User: The target is a helix-turn-helix transcriptional regulator from Microbacterium.

Target sequence: MRRAIAHIEAHAKEPLTLEDIAVASGISSRGLQHAFRRALDTTPMEYLRLVRVVGAHEALRAGVPVSVAEVARRWGFSSASRFARYHRDHYGRNPAQVARMF

Starting nanobody: QVQLQESGGGSVQAGGSLTLSCAASGYTDSIKTMGWFRQAPGKENEGVAAILIMGSLTTYADSVKGRFTISRDNAKDTVYLRMNSLKPEDTAIYYCASSSSLSFADGRFRYWGQGTQVTVSS

The two are predicted to dock like this:
Amino acid sequence: MRRAIAHIEAHAKEPLTLEDIAVASGISSRGLQHAFRRALDTTPMEYLRLVRVVGAHEALRAGVPVSVAEVARRWGFSSASRFARYHRDHYGRNPAQVARMF
Amino acid sequence: QVQLQESGGGSVQAGGSLTLSCAASGYTDSIKTMGWFRQAPGKENEGVAAILIMGSLTTYADSVKGRFTISRDNAKDTVYLRMNSLKPEDTAIYYCASSSSLSFADGRFRYWGQGTQVTVSS
Repeated sequence: MRRAIAHIEAHAKEPLTLEDIAVASGISSRGLQHAFRRALDTTPMEYLRLVRVVGAHEALRAGVPVSVAEVARRWGFSSASRFARYHRDHYGRNPAQVARMF
Repeated sequence: QVQLQESGGGSVQAGGSLTLSCAASGYTDSIKTMGWFRQAPGKENEGVAAILIMGSLTTYADSVKGRFTISRDNAKDTVYLRMNSLKPEDTAIYYCASSSSLSFADGRFRYWGQGTQVTVSS
């Protein structure tokens, strides 16, 4: 479990599959899913998206000289609209609004 | 079901440092996020810093970034806020808060401590 979290946090900007995380953790993909459900009431891939949303959010707050879409891409999102939806679901605000809240 | 107790507040001169502690008790297995909020006189409550208990993800308010550090102990029952380079505008009651969600959103913090006063004089 701890090994899986550390791996997700270290590799969030890179392509990362459930199998990659399971191998890094030394357990099966099904065992990994079960462990995340028990400990965190989530899935490994949902946790990866959280790490990515937080990382992208912090980059936008730091005032990087690139678009929201480019920040989302750098943090592993396939589209800016998907990033924006997940960010709203998680924080209750659009990515652009976050810079003004913090 | 969760009780939070802050400690470590006090008075310091501008430029000084303090470390706040928050001890959690009760149903602590439910805690996924912990954070610090503050309320200055005449101001609304604002988020200062938060941490995911199982991992190392943190977030900070812009006004404290680079000066404050949130951390946790290995048991995850206690979080700390190390405050360096303190300014008079950091004067506030600081509250520890916890959430059962993997979220930094303010509305997700359901359990709150009683608060500890931090006073920074010129």

All structures here are computed models, so the binding outcomes are predictions, not measurements.

Is the nanobody's L52Q/F104R variant predicted to be worse at binding than the starting sequence?

Model: Yes, it is predicted to be worse. Binder L52 rests against target Y47, and binder F104 against target V54. Q52 finds no stable partner and R104 only grazes target D89 and H90. Lost hydrophobic packing probably outweighs new hydrogen bonds to H90, and the start remains the parent sequence.

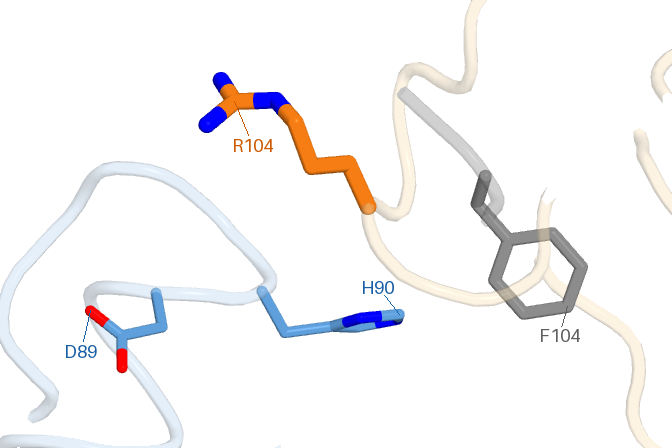
F104R near target D89 and H90, with the old binder overlaid on the new pose (old side chain gray, new orange, target blue). Each close-up shows one of several predicted models, with close polar atoms joined by dashes; the text follows the consensus of the predictions, so the two can differ.

User: Does the L52Y/G107S variant bind less well in the model?

Model: No, it is predicted to bind better, and becomes the parent sequence. In CDR2, Y52 still meets target Y47 and also reaches target H90, packing and hydrogen bonding there. Binder F104 shifts from target V54 to H90. S107 has no lasting contact, so tyrosine's ring and hydroxyl are the likelier cause, though neither mutation is isolated.

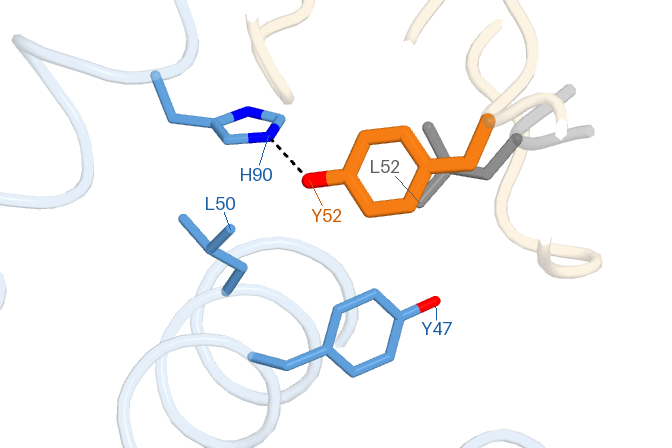
L52Y with target Y47, L50 and H90.

User: Is L57I/A105R likely to gain or lose affinity?

Model: It is likely to lose a great deal. In CDR2, I57 keeps target V51 and V54 but leaves E9. In CDR3, R105 reaches target R88 and D89, while binder positions 104 and 105 lose their backbone pairing with target H90. The long arginine may pull that loop out of register.

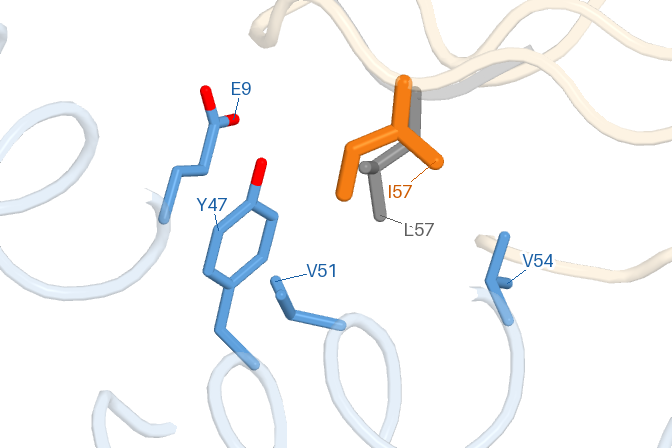
L57I with target E9, Y47, V51 and V54.

User: What is the expected binding outcome of M54Y/F104N?

Model: Probably much diminished binding. Binder M54 lies against target L40, and binder F104 against target H90 and Y91. The variant cannot be placed reliably, but tyrosine is stiffer than methionine, and asparagine is a poor substitute for a ring among aromatic neighbors.

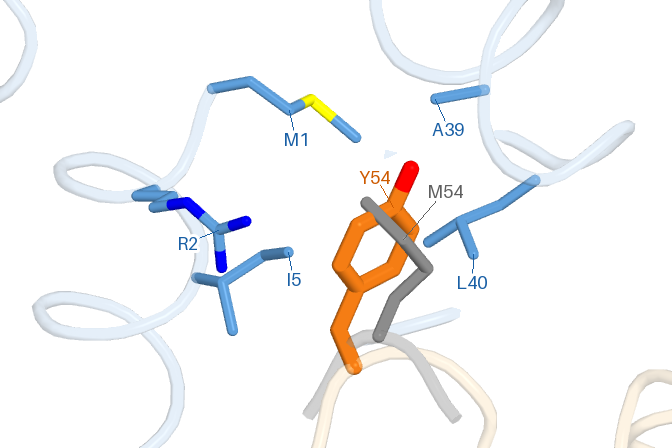
M54Y with target I5, A39 and L40.

User: K32F/Y52F/G55E: keep or toss, binding-wise?

Model: Toss; predicted binding worsens sharply. K32, in CDR1, normally leans on target L40. The new arrangement is uncertain, but F52 lacks the hydroxyl for bonding to target H90, and E55 could be repelled by target E9, which the glycine brushes.

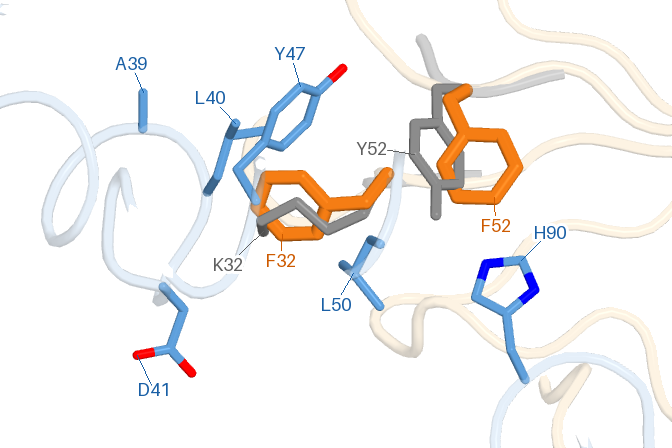
K32F and Y52F overlaid on the earlier pose, near target L40, Y47 and H90.

User: Is Y52N/F104R predicted to be worse at binding than the parent sequence?

Model: Yes, far worse in the prediction, with no dependable binding geometry. The binder gives up rings that sit against target Y47, H90 and Y91, and polar replacements presumably cover this aromatic patch poorly.

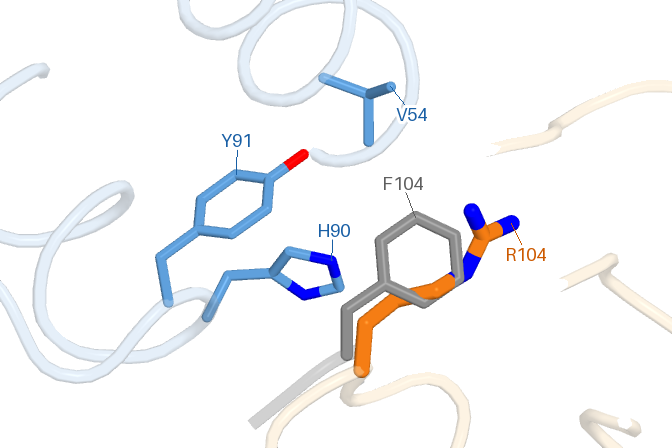
F104R with target V54, H90 and Y91.

User: Does Y52D/L57N/L102S bind less well in the model?

Model: Yes, it is predicted to bind far less well. Beyond the Y52 contacts, binder L57 covers target V51 and V54, and binder L102 covers target L40, Y47 and L50. No clear complex emerges, plausibly because small polar side chains strip away the interface's hydrophobic center.

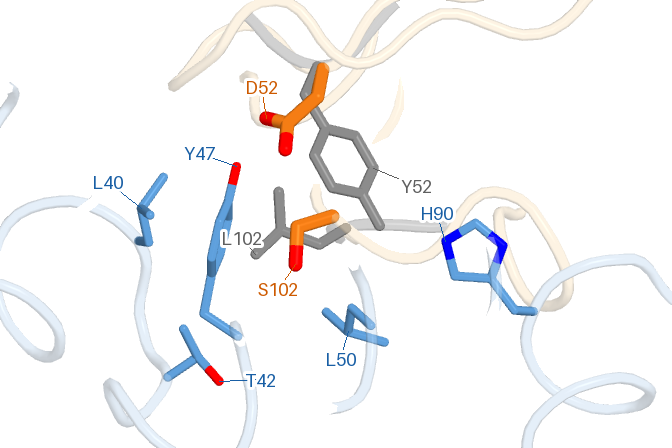
L102S and Y52D overlaid on the earlier pose, near target L40, Y47, L50 and H90.

User: Assess whether Y52Q/S56T is likely to gain or lose affinity.

Model: Likely to lose affinity. T56 preserves the serine's hydrogen bonding to target E9. Q52, however, only skims target Y47 and L50 and loses H90, and binder L102 also slips off Y47. The missing tyrosine seems the better explanation.

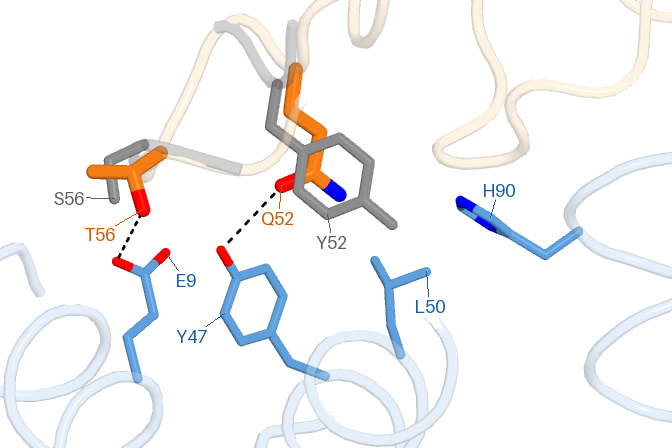
Y52Q and S56T with target E9, Y47, L50 and H90.

User: What binding outcome is expected from L57I/S103Y?

Model: Probably improved binding, making this the parent sequence. I57 retains the leucine's contacts with target E9, V51 and V54. In CDR3, Y103 trades a hydrogen bond to the target H90 backbone for packing against L50, D89 and H90. Binder T59 regains target E58, and binder F104 regains target V54. Neither mutation earns sole credit, but the earlier loss with L57I now points toward A105R.

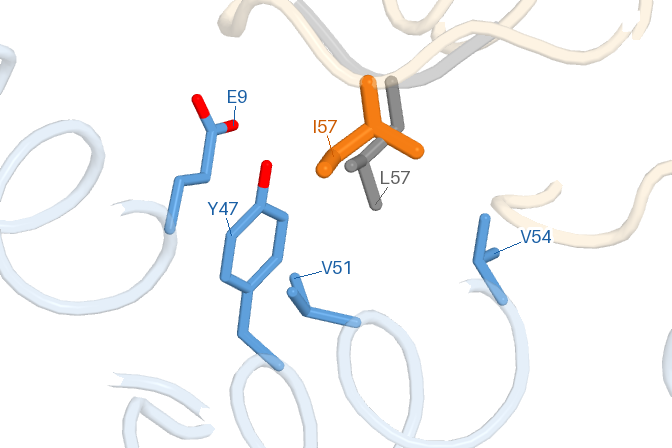
L57I beside target E9, Y47, V51 and V54.

User: S56G/Y103S: keep or toss?

Model: Toss; predicted binding worsens. G56 holds target E9 through its backbone but lacks the serine's side-chain bond. S103 exchanges ring packing for a hydrogen bond to the target H90 backbone, and binder F104 leaves target V54. Either mutation could contribute.

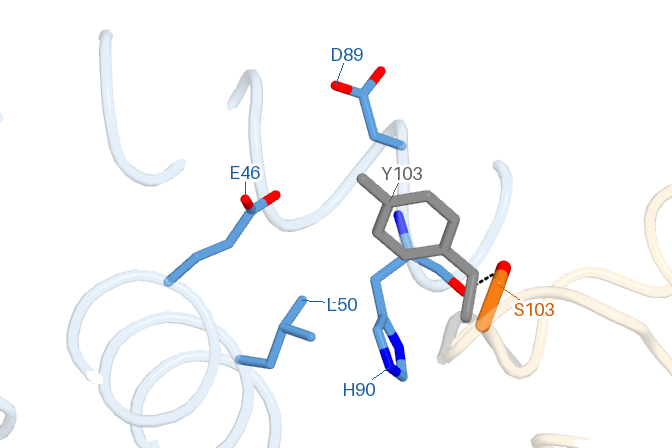
Y103S with target E46, L50, D89 and H90.

User: Is S56K/F104W expected to be worse at binding?

Model: Yes, it is expected to be far worse. Lysine might seem to suit target E9, the partner of binder S56, but the variant has no trustworthy placement. Tryptophan may be too large for phenylalanine's spot among target V54, H90 and Y91.

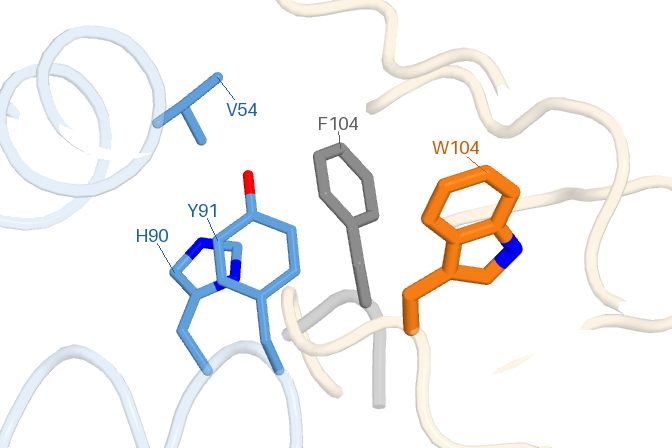
F104W overlaid on the earlier pose, near target V54, H90 and Y91.

User: Does L102Y/Y103W/F104I bind less well in the model?

Model: Yes, modeled binding is much weaker. This CDR3 stretch normally fits against target Y47, L50, H90 and Y91. The new contacts are unresolved, but the replacements are all largely hydrophobic, suggesting that shape matters too.

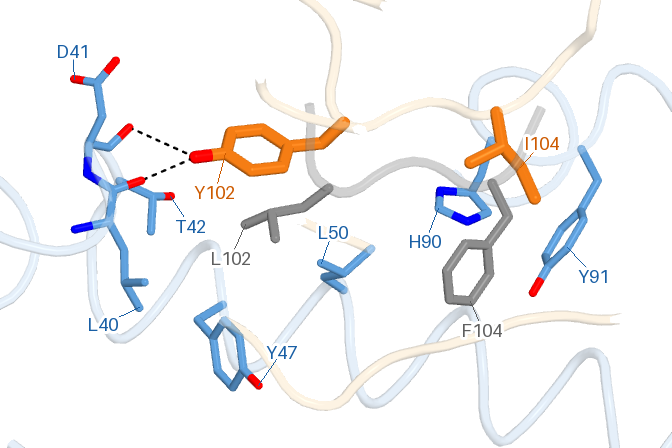
L102Y and F104I with target Y47, L50, H90 and Y91.

User: Is T59V/Y103H/F104T likely to gain or lose affinity?

Model: Likely to lose heavily, and no convincing complex forms. V59 lacks the hydroxyl that bonds to target E58, H103 offers less surface to target L50, and T104 has no ring for target H90 and Y91. Their separate costs are unknown.

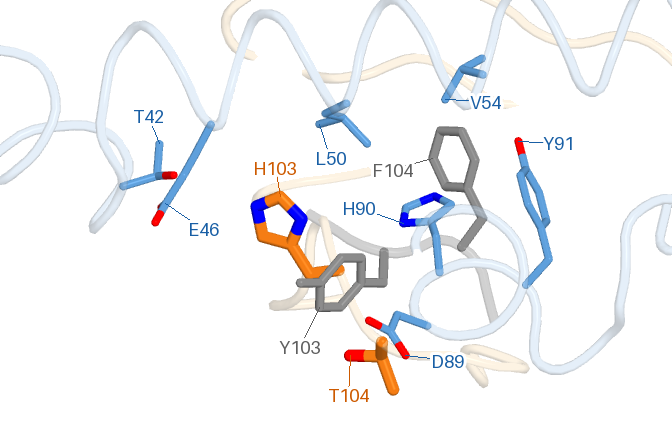
Y103H and F104T with target L50, D89, H90 and Y91.

User: What is the expected outcome of K32R/G55K?

Model: Probably greatly diminished binding. Binder K32 touches target L40, while binder G55 sits close to target I5, E9 and Y47. The variant's position is unclear, but variants with either charge at 55 fare badly, so there may be little room for a side chain. Both also mutate K32, which could equally be responsible.

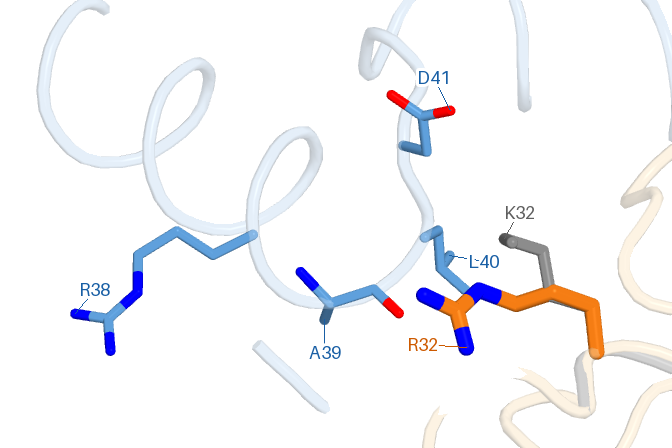
K32R overlaid on the earlier pose, near target R38, A39, L40 and D41.

User: Y52D/A105F: keep or toss, binding-wise?

Model: Toss; computed binding falls steeply, leaving no reliable structure. D52 removes the ring that meets target Y47. Binder A105 tucks against target Y91 with its backbone bonded to H90, a close approach that phenylalanine may obstruct.

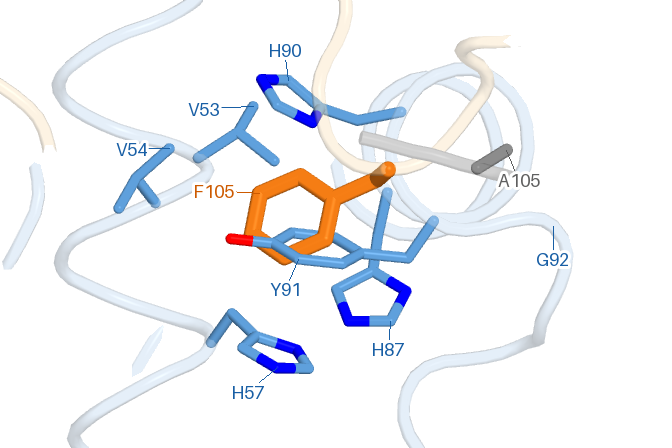
A105F overlaid on the earlier pose, near target V54, H90 and Y91.

User: Is Y52A/S56D/R108K predicted to be worse at binding?

Model: Yes, it is predicted to be far worse, and its contacts cannot be read. Alanine is probably too short to bridge target Y47 and H90 as tyrosine does, and D56 would face the like-charged target E9. Binder R108 only brushes target D89, so that mutation may matter least.

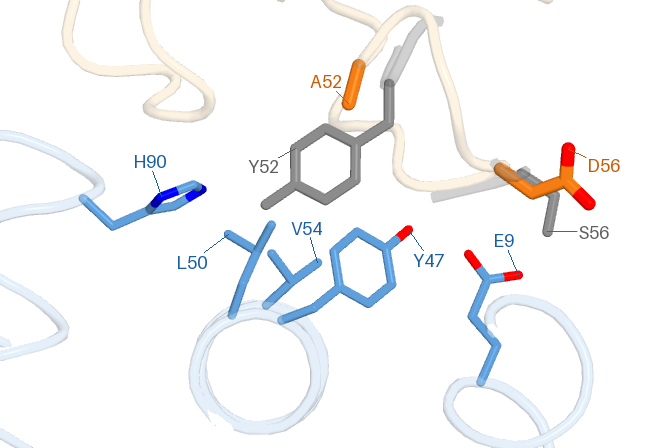
Y52A and S56D with target E9, Y47 and H90.

User: Does Y52R/I57L bind less well in the model?

Model: Yes, predicted binding is far weaker. L57 touches the same target residues as isoleucine. R52 still hydrogen bonds to target H90, but both it and binder L102 lose target Y47. The hydrogen bond apparently cannot replace the aromatic packing.

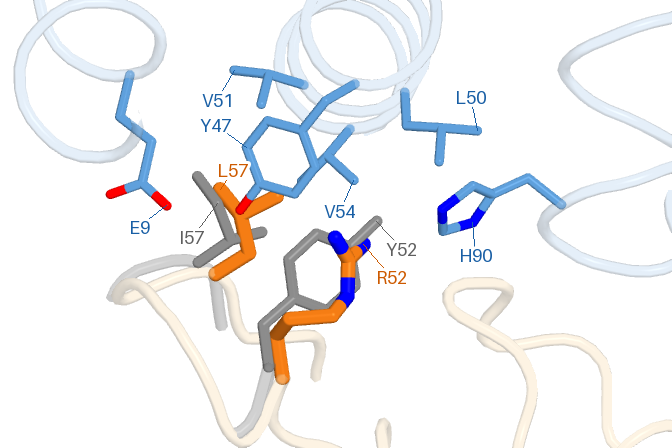
I57L and Y52R with target E9, Y47, V51, V54 and H90.

User: Assess whether S56G/T59S/Y103S is likely to gain or lose affinity.

Model: Likely to gain affinity, so it becomes the parent sequence. G56 keeps only backbone bonding to target E9, and S103 swaps ring packing for hydrogen bonds to the backbone of target D89 and H90. S59, in CDR2, loses the threonine's bond to target E58 and merely grazes E58, R61 and Y91.

S56G/Y103S alone is predicted to be worse, so T59S makes the difference in this background. Its own contacts do not explain why.

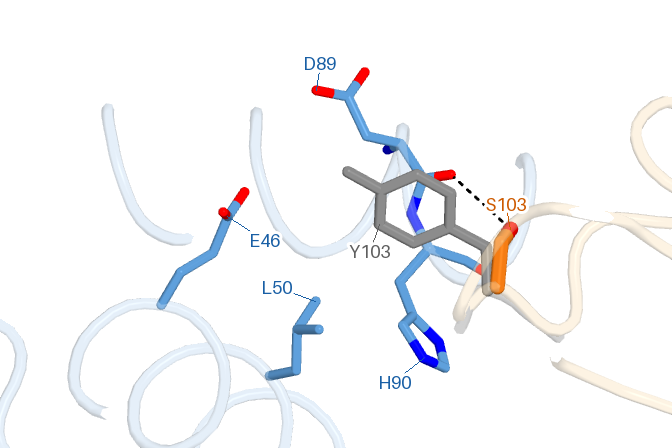
Y103S beside target E46, L50, D89 and H90.

User: Which design is best overall, and what does this target want from a binder?

Model: The best carries L52Y, S56G, L57I, T59S and G107S, and is predicted to bind far better than the start, with a confidently modeled interface.

Final sequence: QVQLQESGGGSVQAGGSLTLSCAASGYTDSIKTMGWFRQAPGKENEGVAAIYIMGGITSYADSVKGRFTISRDNAKDTVYLRMNSLKPEDTAIYYCASSSSLSFADSRFRYWGQGTQVTVSS

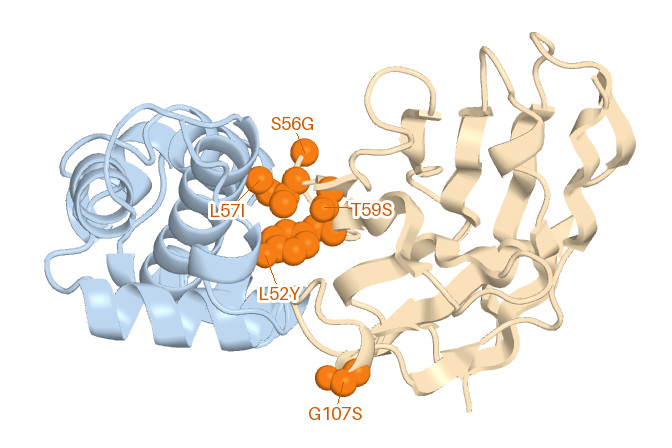
The final complex, with the target pale blue, the binder pale orange and side chains that differ from the start as orange spheres.

The predictions favor tyrosine at binder position 52, where it combines packing against target Y47 with a hydrogen bond to H90. Every variant that replaces it does worse, though always alongside other mutations. Around it, they favor well-fitted hydrophobic side chains: M54 against target I5 and L40, isoleucine or leucine at 57 against target V51 and V54, L102 against target L40, Y47 and L50, and F104 against target H90 and Y91.

The favored polar contacts rely heavily on backbone, with binder 104 and 105 pairing with target H90 and binder 56 holding target E9. Glycine at 56 and serine at 103 are favored together when 59 is also serine. Framework D62 and K65 form salt bridges with target R61 and E58, respectively, although no trial tests them.

Because the mutations come in groups, the warnings are tentative. The predictions disfavor polar replacements in the hydrophobic center, swapping out binder F104, bulk at 105, and charged side chains at 55 or 56.